The target is an inorganic pyrophosphatase from a Caudoviricetes virus, a member of the enzyme family that splits pyrophosphate into phosphate. Its site combines a loop running from a glutamate through an isoleucine and an alanine to another glutamate, a pair of adjacent cysteines, and a hydrophobic patch of methionine and leucine. The binder is a helical miniprotein of 73 residues. All structures and binding changes described here are computed predictions, not observations.

Target sequence: MENKIFKCYAIIDDRVKSWPKPKDITIGKKYPYHMDISTPGGYFNNKILNDKKEWMVAAVDILVRCELVTTKCKVIKELIANEKGDIIDIVLSIDKKTFLYCCGIYNTKEYLKIL

Starting binder, the first running best: NPFVETFEKIILRFKKEAKKAGPERKPILEEQIKELEEMKEKVSKPSFSKKERRKVLREAQEILLKNAYFIFN

This is the structural model for those sequences.
């Protein structure tokens, strides 16, 4: 479900030396990464777009510094830490129908206007 | 106190991940848990306004976003 997949950038770190070097991945390079939360504890559903522009499975424990992709939004309905009118940087799902906020996933159209 | 409840959920997720973490990640997560516990204590004080509690929770959200890959699983 694309409303449970969130975009970020992953950097493969050479500090995880007990694993074989992943195919078509350059240490220190930043890659598009899909964080898939559709299955609880399903870290192996996460995908990284490698040097050959192919999506491949990327195990979290060997990876990952993540830089989340945020989108600037205006709050249109009060949230626990934000009031109506606030401009905030938000992590949207890839279909933009949901967003990550505090320990939850929320409906974008209910709370936010994408700017 | 909905702010305290929110922090309790956040801290529980961090503690769960820290149990699974390897030797490189575990100290980092434990430091973040310590930070989050201190923030929870702040928002629990009767002297804090709603606005001040919101500011603390927004600061905590920065920590959450750096760790989003496990917070929502």
């Amino acid at each position: 479900m694309e409303n449970k997949i969130f975009k970020c950038y992953a950097i493969i770190d050479d500090r995880v030396k007990s694993w074989p070097k992943p195919k078509d991945i350059t240490i220190g390079k930043k890659y598009p990464y899909h964080m898939d939360i559709s299955t609880p504890g399903g870290y192996f559903n996460n995908k990284i777009l490698n040097d050959k522009k192919e999506w491949m499975v990327a195990a979290v424990d060997i990876l990952v510094r993540c830089e989340l992709v945020t989108t600037k939004c205006k709050v249109i309905k009060e949230l626990i830490a934000n009031e109506k009118g606030d401009i905030i940087d938000i992590v949207l799902s890839i279909d933009k129908k949901t967003f990550l906020y505090c320990c939850g996933i929320y409906n974008t159209k209910e709370y936010l206007k994408i700017l | 106190n909905p702010f305290v409840e929110t922090f309790e959920k956040i801290i529980l997720r961090f503690k769960k991940e820290a149990k699974k973490a390897g030797p490189e990640r575990k100290p980092i997560l434990e430091e973040q848990i310590k930070e989050l516990e201190e923030m929870k204590e702040k928002v629990s004080k009767p002297s804090f306004s709603k606005k001040e509690r919101r500011k603390v929770l927004r600061e905590a959200q920065e920590i959450l976003l750096k760790n989003a890959y496990f917070i929502f699983n």

## Round 1: positions 3, 54 and 72

The substitutions are phenylalanine 3 to valine, arginine 54 to leucine and phenylalanine 72 to alanine. Phe3 rests on target Ile80, and Phe72 on target Leu100 and Cys102 through Gly104. Arg54, in the binder's third helix, forms salt bridges with target Glu78 and Glu83 and a hydrogen bond to the Ile80 backbone.

Benchmarked against the running best, the variant ranks lower for predicted binding. The pose shifts: Val3 has no steady partner, Leu54 only grazes target Ala81, and Ala72 meets target Ile105. Lost charge pairing and lost aromatic surface may both contribute.

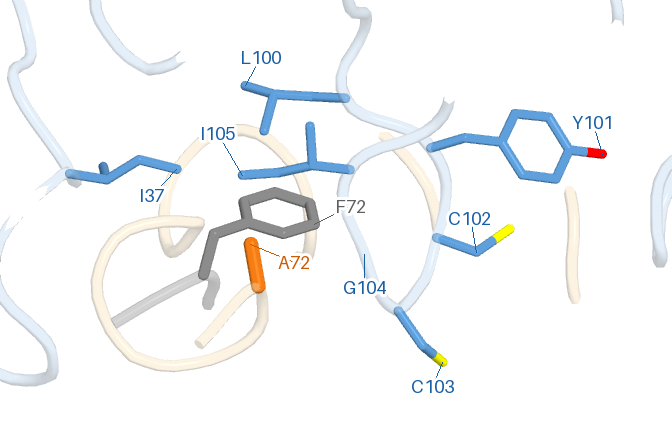
Phenylalanine 72 to alanine near target Leu100, Cys103 and Ile105, with the old side chain gray, the new one orange and target residues blue. In every panel, a dashed line is a polar contact in that particular model; the text goes by what most predictions agree on, which may be fewer bonds.

## Round 2: positions 2, 24 and 54

Proline 2 to tryptophan, glutamate 24 to tyrosine and arginine 54 to tryptophan come together. Pro2 brushes target Ile80, Glu24 lies against target Arg15, and Arg54 pairs with the loop's glutamates.

The computed call is weakened binding. In a shifted pose, Trp2 reaches target Ile80, Tyr24 reaches Ser18, and Trp54 settles on Ile88, Ile90 and Tyr101. These contacts apparently fail to repay the lost salt bridges and binder Leu57's departure from target Ile80 and Ala81.

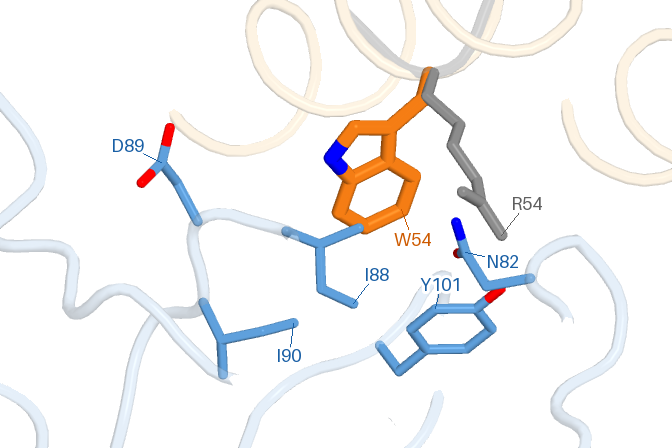
Arginine 54 to tryptophan near target Ile88, Ile90 and Tyr101, with the old binder laid onto the new pose.

## Round 3: positions 64, 68 and 69

The third helix receives leucine 64 to tryptophan, alanine 68 to tryptophan and tyrosine 69 to phenylalanine. Leu64 touches target Cys102, Ala68 touches target Met35 and Leu68, and Tyr69 also meets Met35.

The modelled grip neither tightens nor loosens, so the running best stands. Trp64 finds target Leu100 and Trp68 keeps Met35, while Phe69 has no steady contact. The larger rings seem to exchange contacts without net gain.

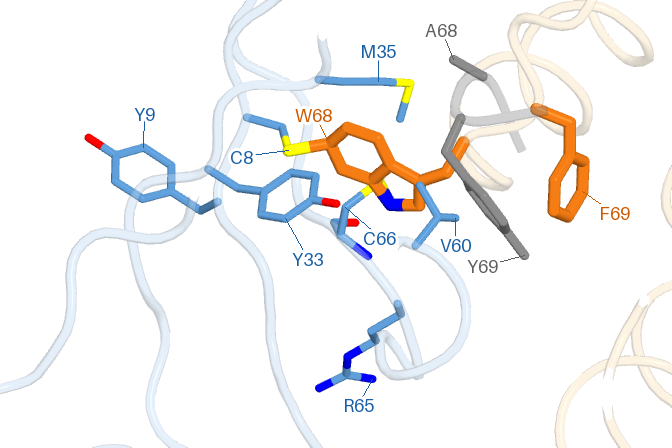
Tyrosine 69 to phenylalanine and alanine 68 to tryptophan near target Tyr33, Met35 and Cys66.

## Round 4: positions 17, 24, 58 and 73

This round makes glutamate 17 to aspartate, glutamate 24 to alanine, arginine 58 to glutamate and asparagine 73 to lysine. Glu17 and Asn73 skim the target around Tyr43, Glu24 meets target Arg15, and Arg58 hydrogen-bonds to the target's Ala81 backbone.

Predicted binding ranks about level with the running best, which stays. The pose is different, with Ala24 grazing target Trp19, Glu58 grazing Asp89, and the other two lacking steady partners. The contacts do not explain the tie.

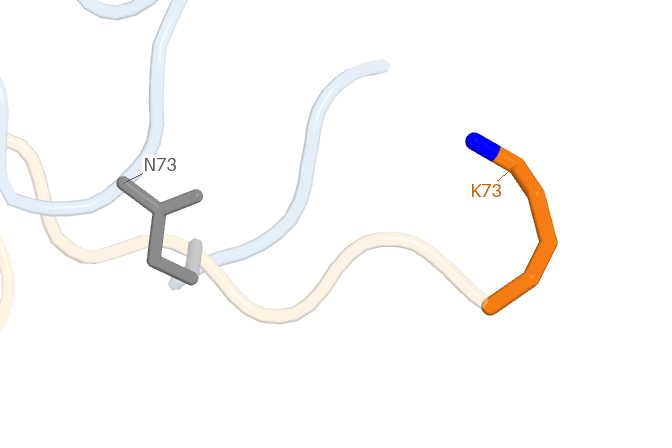
Asparagine 73 to lysine, with the old binder laid onto the new pose and no target residue close enough to draw.

## Round 5: position 69

The single substitution is tyrosine 69 to proline. Late in the third helix, Tyr69 leans on target Met35.

The computed call is improved binding, and this variant becomes the running best. Pro69 touches target Met35, Leu63 and Cys66, while binder Arg13 gains a hydrogen bond to the target's Cys103 backbone. A compact ring probably fits this hydrophobic patch more closely, and proline's disruption of a helix may cost little so near the end.

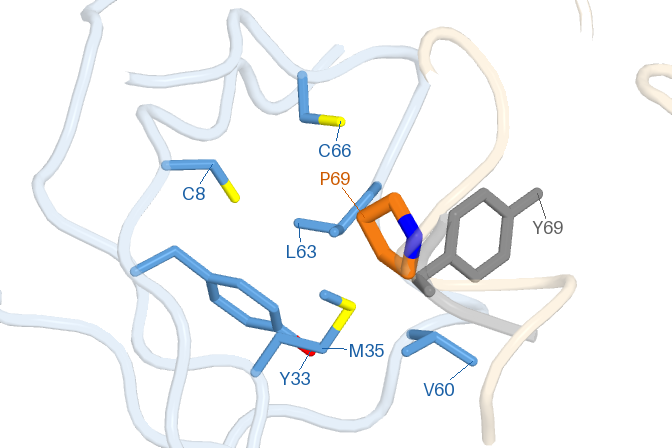
Tyrosine 69 to proline beside target Met35, Leu63 and Cys66.

## Round 6: positions 54, 61 and 68

Arginine 54 to threonine joins glutamine 61 to arginine and alanine 68 to tryptophan. Arg54 holds the acidic loop, Gln61 touches target Tyr101 and hydrogen-bonds to the Cys102 backbone, and Ala68 meets target Met35.

The modelled grip loosens. Thr54 keeps only target Ala81, and Arg61 bonds to the Asp89 backbone instead. Trp68 spreads across target Met35, Leu68 and Leu100, but binder Pro69 loses Met35. The forfeited polar contacts plausibly outweigh the added surface.

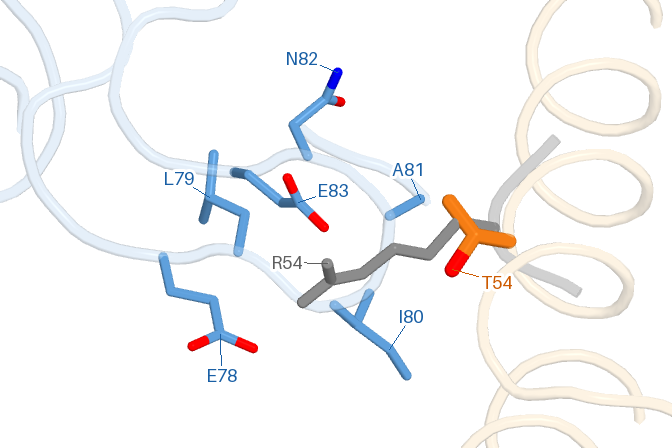
Arginine 54 to threonine beside target Glu78, Ile80, Ala81 and Glu83.

## Round 7: position 57

The substitution is leucine 57 to asparagine. Leu57, in the third helix, nestles among target Ile80, Ala81 and Cys102.

Against the running best, the variant ranks far lower for predicted binding, and no reliable placement on the target emerges. The leucine probably serves as a closely fitted hydrophobic anchor. An amide of similar size would give up its bonds to water for little in return.

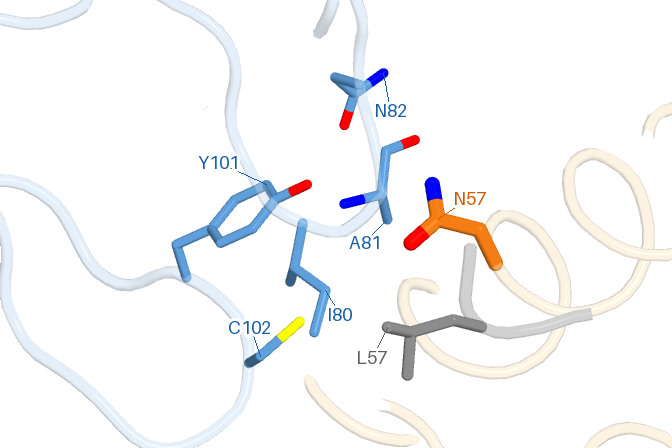
Leucine 57 to asparagine near target Ile80, Ala81 and Cys102, with the variant laid onto the earlier design's pose.

## Round 8: position 9

Lysine 9 to arginine alters the first helix, where Lys9 lies against target Cys103.

The computed call is essentially unchanged binding, and lysine stays. Arg9 keeps the positive charge and only brushes Cys103, suggesting that this contact contributes little.

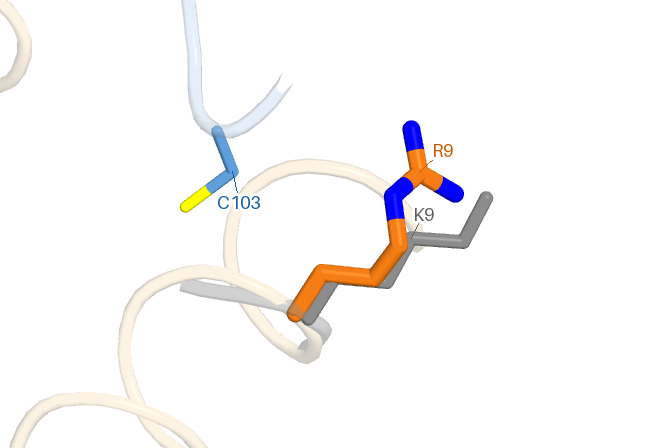
Lysine 9 to arginine beside target Cys103.

## Round 9: positions 3, 9, 24 and 64

The substitutions are phenylalanine 3 to histidine, lysine 9 to arginine, glutamate 24 to arginine and leucine 64 to methionine. The old residues touch target Ile80, Cys103, Arg15 and Cys102, respectively.

The predicted grip loosens. His3 keeps target Ile80 and bonds to its backbone, Met64 spans both cysteines, Arg9 has no steady contact, and Arg24 grazes target Asp14. Placing a positive charge near target Arg15 may be costly, but the cause is not isolated.

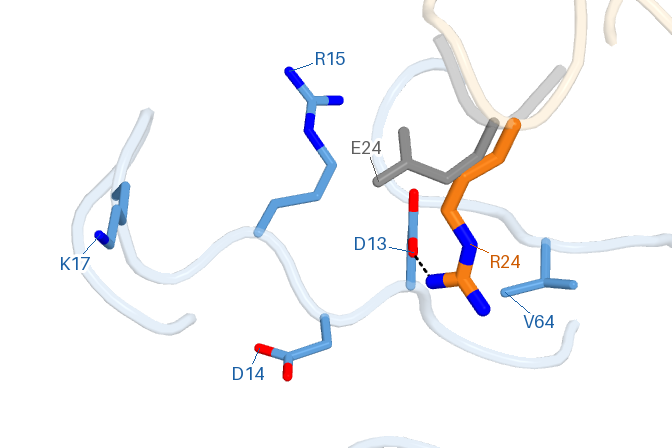
Glutamate 24 to arginine near target Asp14, Arg15 and Lys17.

## Round 10: positions 24, 54 and 57

Glutamate 24 to glutamine accompanies arginine 54 to valine and leucine 57 to methionine. Glu24 meets target Arg15, Arg54 bridges to target Glu78 and Glu83, and Leu57 sits between the loop and target Cys102.

The variant ranks far below the running best in modelled binding. The pose shifts, with Gln24 bonding to target Ser18, Val54 retaining only Ala81, and Met57 only Cys102. Releasing the loop at neighbouring helical turns is a likely cause.

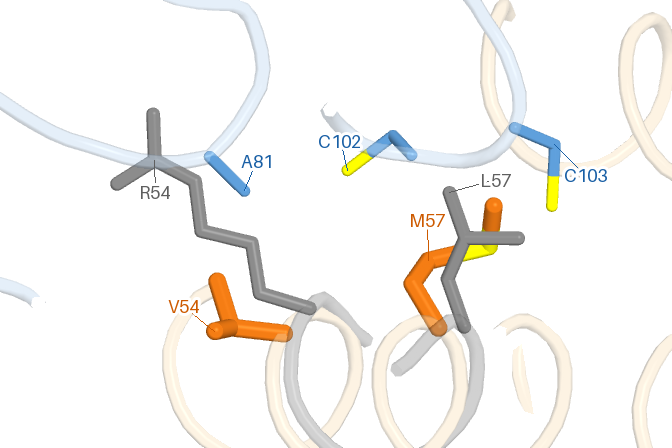
Arginine 54 to valine and leucine 57 to methionine near target Ala81, Cys102 and Cys103, with the old binder laid onto the new pose.

## Round 11: position 54

Arginine 54 to glutamine is made alone. Besides its salt bridges, Arg54 bonds to the target's Ile80 backbone and touches Ala81.

The computed call is greatly weakened binding. Gln54 bonds to the target's Ala81 backbone in a shifted pose. Binder Lys50 trades target Glu78 for Glu83, and binder Phe3 slides from Ile80 to Ala81. In this background, the arginine's contacts seem to keep the binder aligned with the loop.

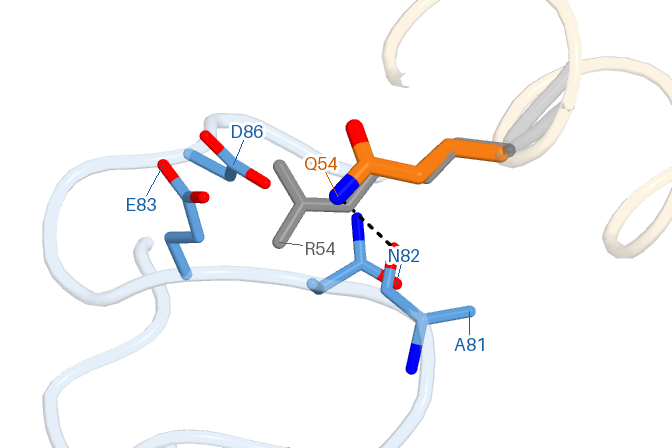
Arginine 54 to glutamine near target Ala81 and Glu83, with the old binder laid onto the new pose.

## Round 12: position 9

Lysine 9 to methionine replaces the charged side chain lying against target Cys103.

The modelled grip is about as firm as before, and the running best stands. Met9 preserves the contact, so charge appears dispensable here.

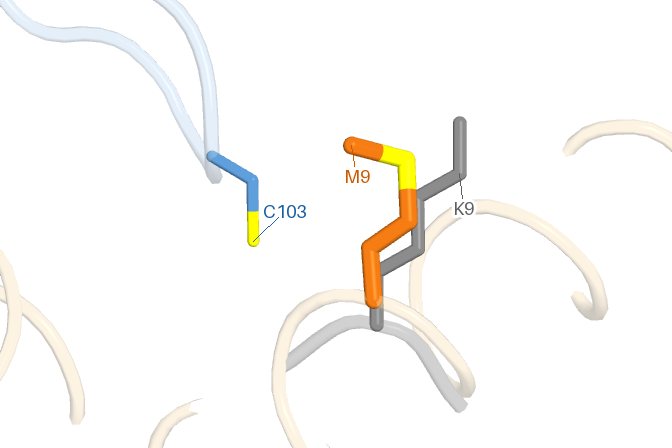
Lysine 9 to methionine beside target Cys103.

## Round 13: positions 9, 57 and 68

This round combines lysine 9 to tyrosine, leucine 57 to phenylalanine and alanine 68 to histidine. Lys9 touches target Cys103, Leu57 touches target Ile80, Ala81 and Cys102, and Ala68 touches target Met35.

Predicted binding ranks far below the running best, and the binder finds no dependable pose. Crowding by Phe57 is a reasonable suspect, given that position's earlier sensitivity, though the other rings may share responsibility.

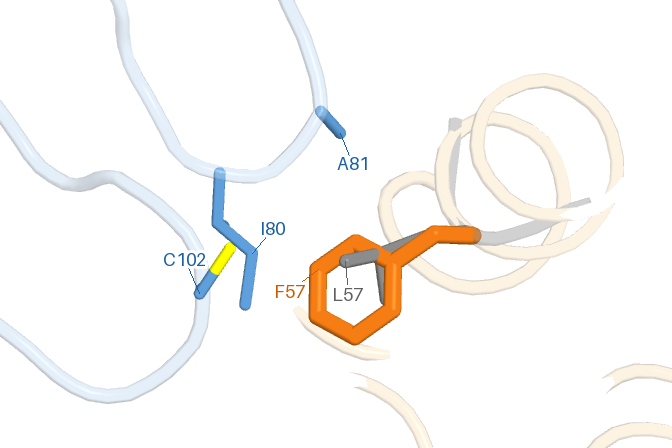
Leucine 57 to phenylalanine near target Ile80, Ala81 and Cys102.

## Round 14: positions 9, 61 and 72

The substitutions are lysine 9 to arginine, glutamine 61 to asparagine and phenylalanine 72 to tyrosine. Lys9 meets target Cys103, Gln61 engages target Tyr101 and Cys102, and Phe72, in the binder's tail, covers target Ile37, Leu100 and Cys103.

The computed call is improved binding, and all three substitutions enter the running best. Arg9 grazes target Cys103, and the shorter Asn61 keeps the Cys102 backbone bond. Tyr72 retains the ring's contacts, adds target Ile105, and hydrogen-bonds to the Cys103 and Gly104 backbone. Since Arg9 alone was neutral, the gain probably involves Asn61, Tyr72 or both.

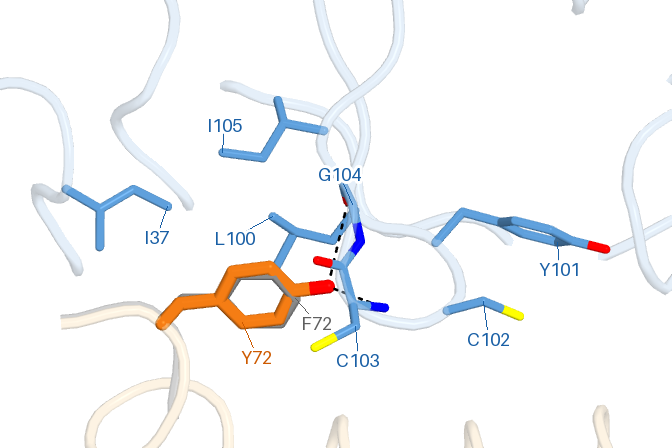
Phenylalanine 72 to tyrosine among target Ile37, Leu100, Cys103, Gly104 and Ile105.

## Round 15: positions 17, 20, 22 and 54

Glutamate 17 to glycine, lysine 20 to valine, glycine 22 to asparagine and arginine 54 to glutamine come together. The first three positions have no steady target contact, while Arg54 pairs with target Glu78 and Glu83.

The predicted grip tightens, making this variant the running best. Gly17 and Val20 remain without partners, but Asn22 bonds to the target's Asp61 backbone and binder Arg25 to the Leu63 backbone. Gln54 hydrogen-bonds to target Glu83 and the Ile80 backbone, and binder Lys50 now bridges to both glutamates. Tyr72 loses target Cys103.

Glutamine 54 was predicted to be very costly in round 11. Here it keeps the Ile80 bond, perhaps because the other changes steady the pose, though no single substitution can take the credit.

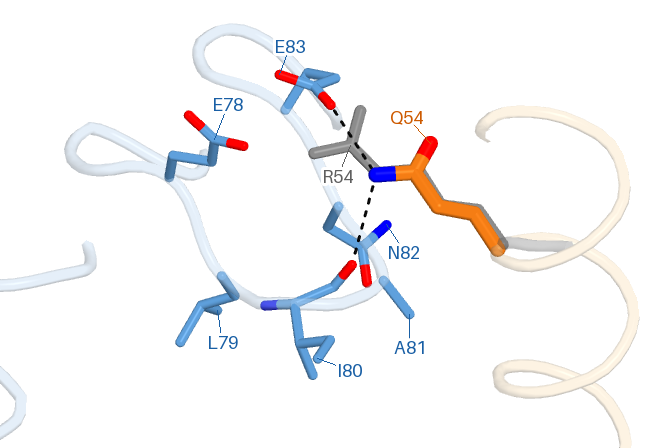
Arginine 54 to glutamine beside target Glu78, Ile80, Ala81 and Glu83.

## Round 16: positions 25, 58, 68 and 69

The substitutions are arginine 25 to phenylalanine, arginine 58 to lysine, alanine 68 to tyrosine and proline 69 to glycine. Arg25, in the second helix, bonds to the target backbone at Leu63 and Val64, as Arg58 does at Ala81. Ala68 and Pro69 share target Met35, and Pro69 also touches Cys66.

The variant ranks below the running best for modelled binding. Phe25 touches target Arg15 and Leu63, and Lys58 touches Ala81, both without hydrogen bonds. Tyr68 adds target Leu68, Leu100 and a Cys103 backbone bond, but Gly69 scarcely reaches its patch and binder Asn61 leaves target Cys102. The losses seem to outweigh the tyrosine's gains.

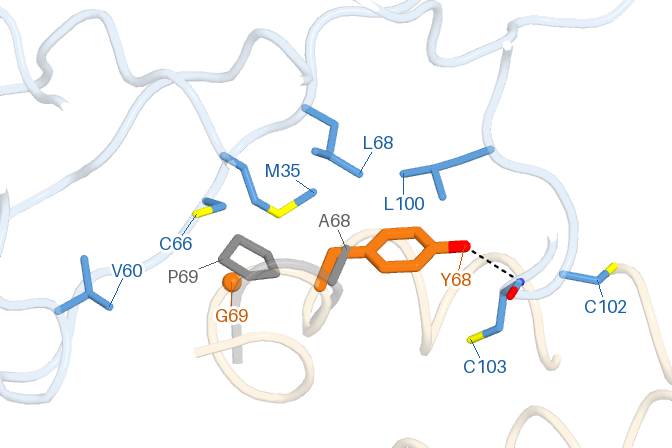
Alanine 68 to tyrosine and proline 69 to glycine near target Met35, Cys66, Leu68 and Leu100.

## What the predictions favor

The best design overall comes from round 15 and is predicted to bind far better than the start, with a confidently modelled interface. It carries Arg9, Gly17, Val20, Asn22, Gln54, Asn61, Pro69 and Tyr72.

Final binder: NPFVETFERIILRFKKGAKVANPERKPILEEQIKELEEMKEKVSKPSFSKKERQKVLREANEILLKNAPFIYN

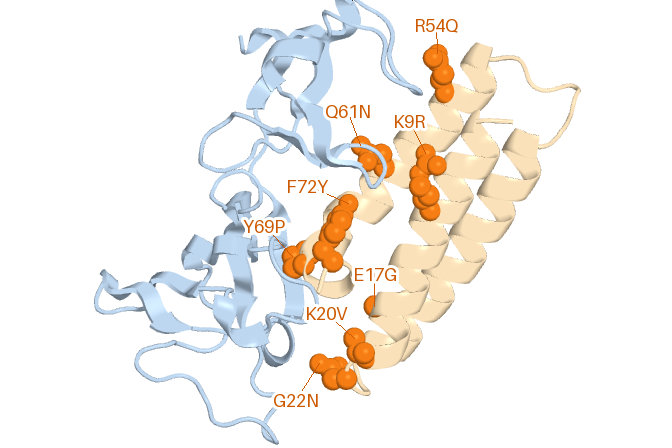
The whole final complex, with the target pale blue, the binder pale orange and side chains that differ from the start as orange spheres.

The predictions favor a hydrophobic centre with binder Leu57 fitted among target Ile80, Ala81 and Cys102, flanked by Phe3 on Ile80 and Ile10 on the cysteines. Further along, they favor compact Pro69 against target Met35 and Cys66, and an aromatic ring at binder position 72 over target Ile37 and Leu100.

Around these, the target's exposed backbone suits hydrogen-bond donors, supplied by binder Asn22, Arg25, Asn61 and Arg58. Target Glu78 and Glu83 suit a positive partner such as Lys50, together with a long polar side chain at binder position 54: arginine, or glutamine in the final design's context. Binder position 9 tolerates lysine, arginine or methionine.

The predictions argue against replacing Leu57, and against short or hydrophobic side chains at position 54, although those were tried only in combination. No variant with a bulky ring at position 68 improves predicted binding, so extra surface appears a poor trade for a close fit and well-placed polar bonds.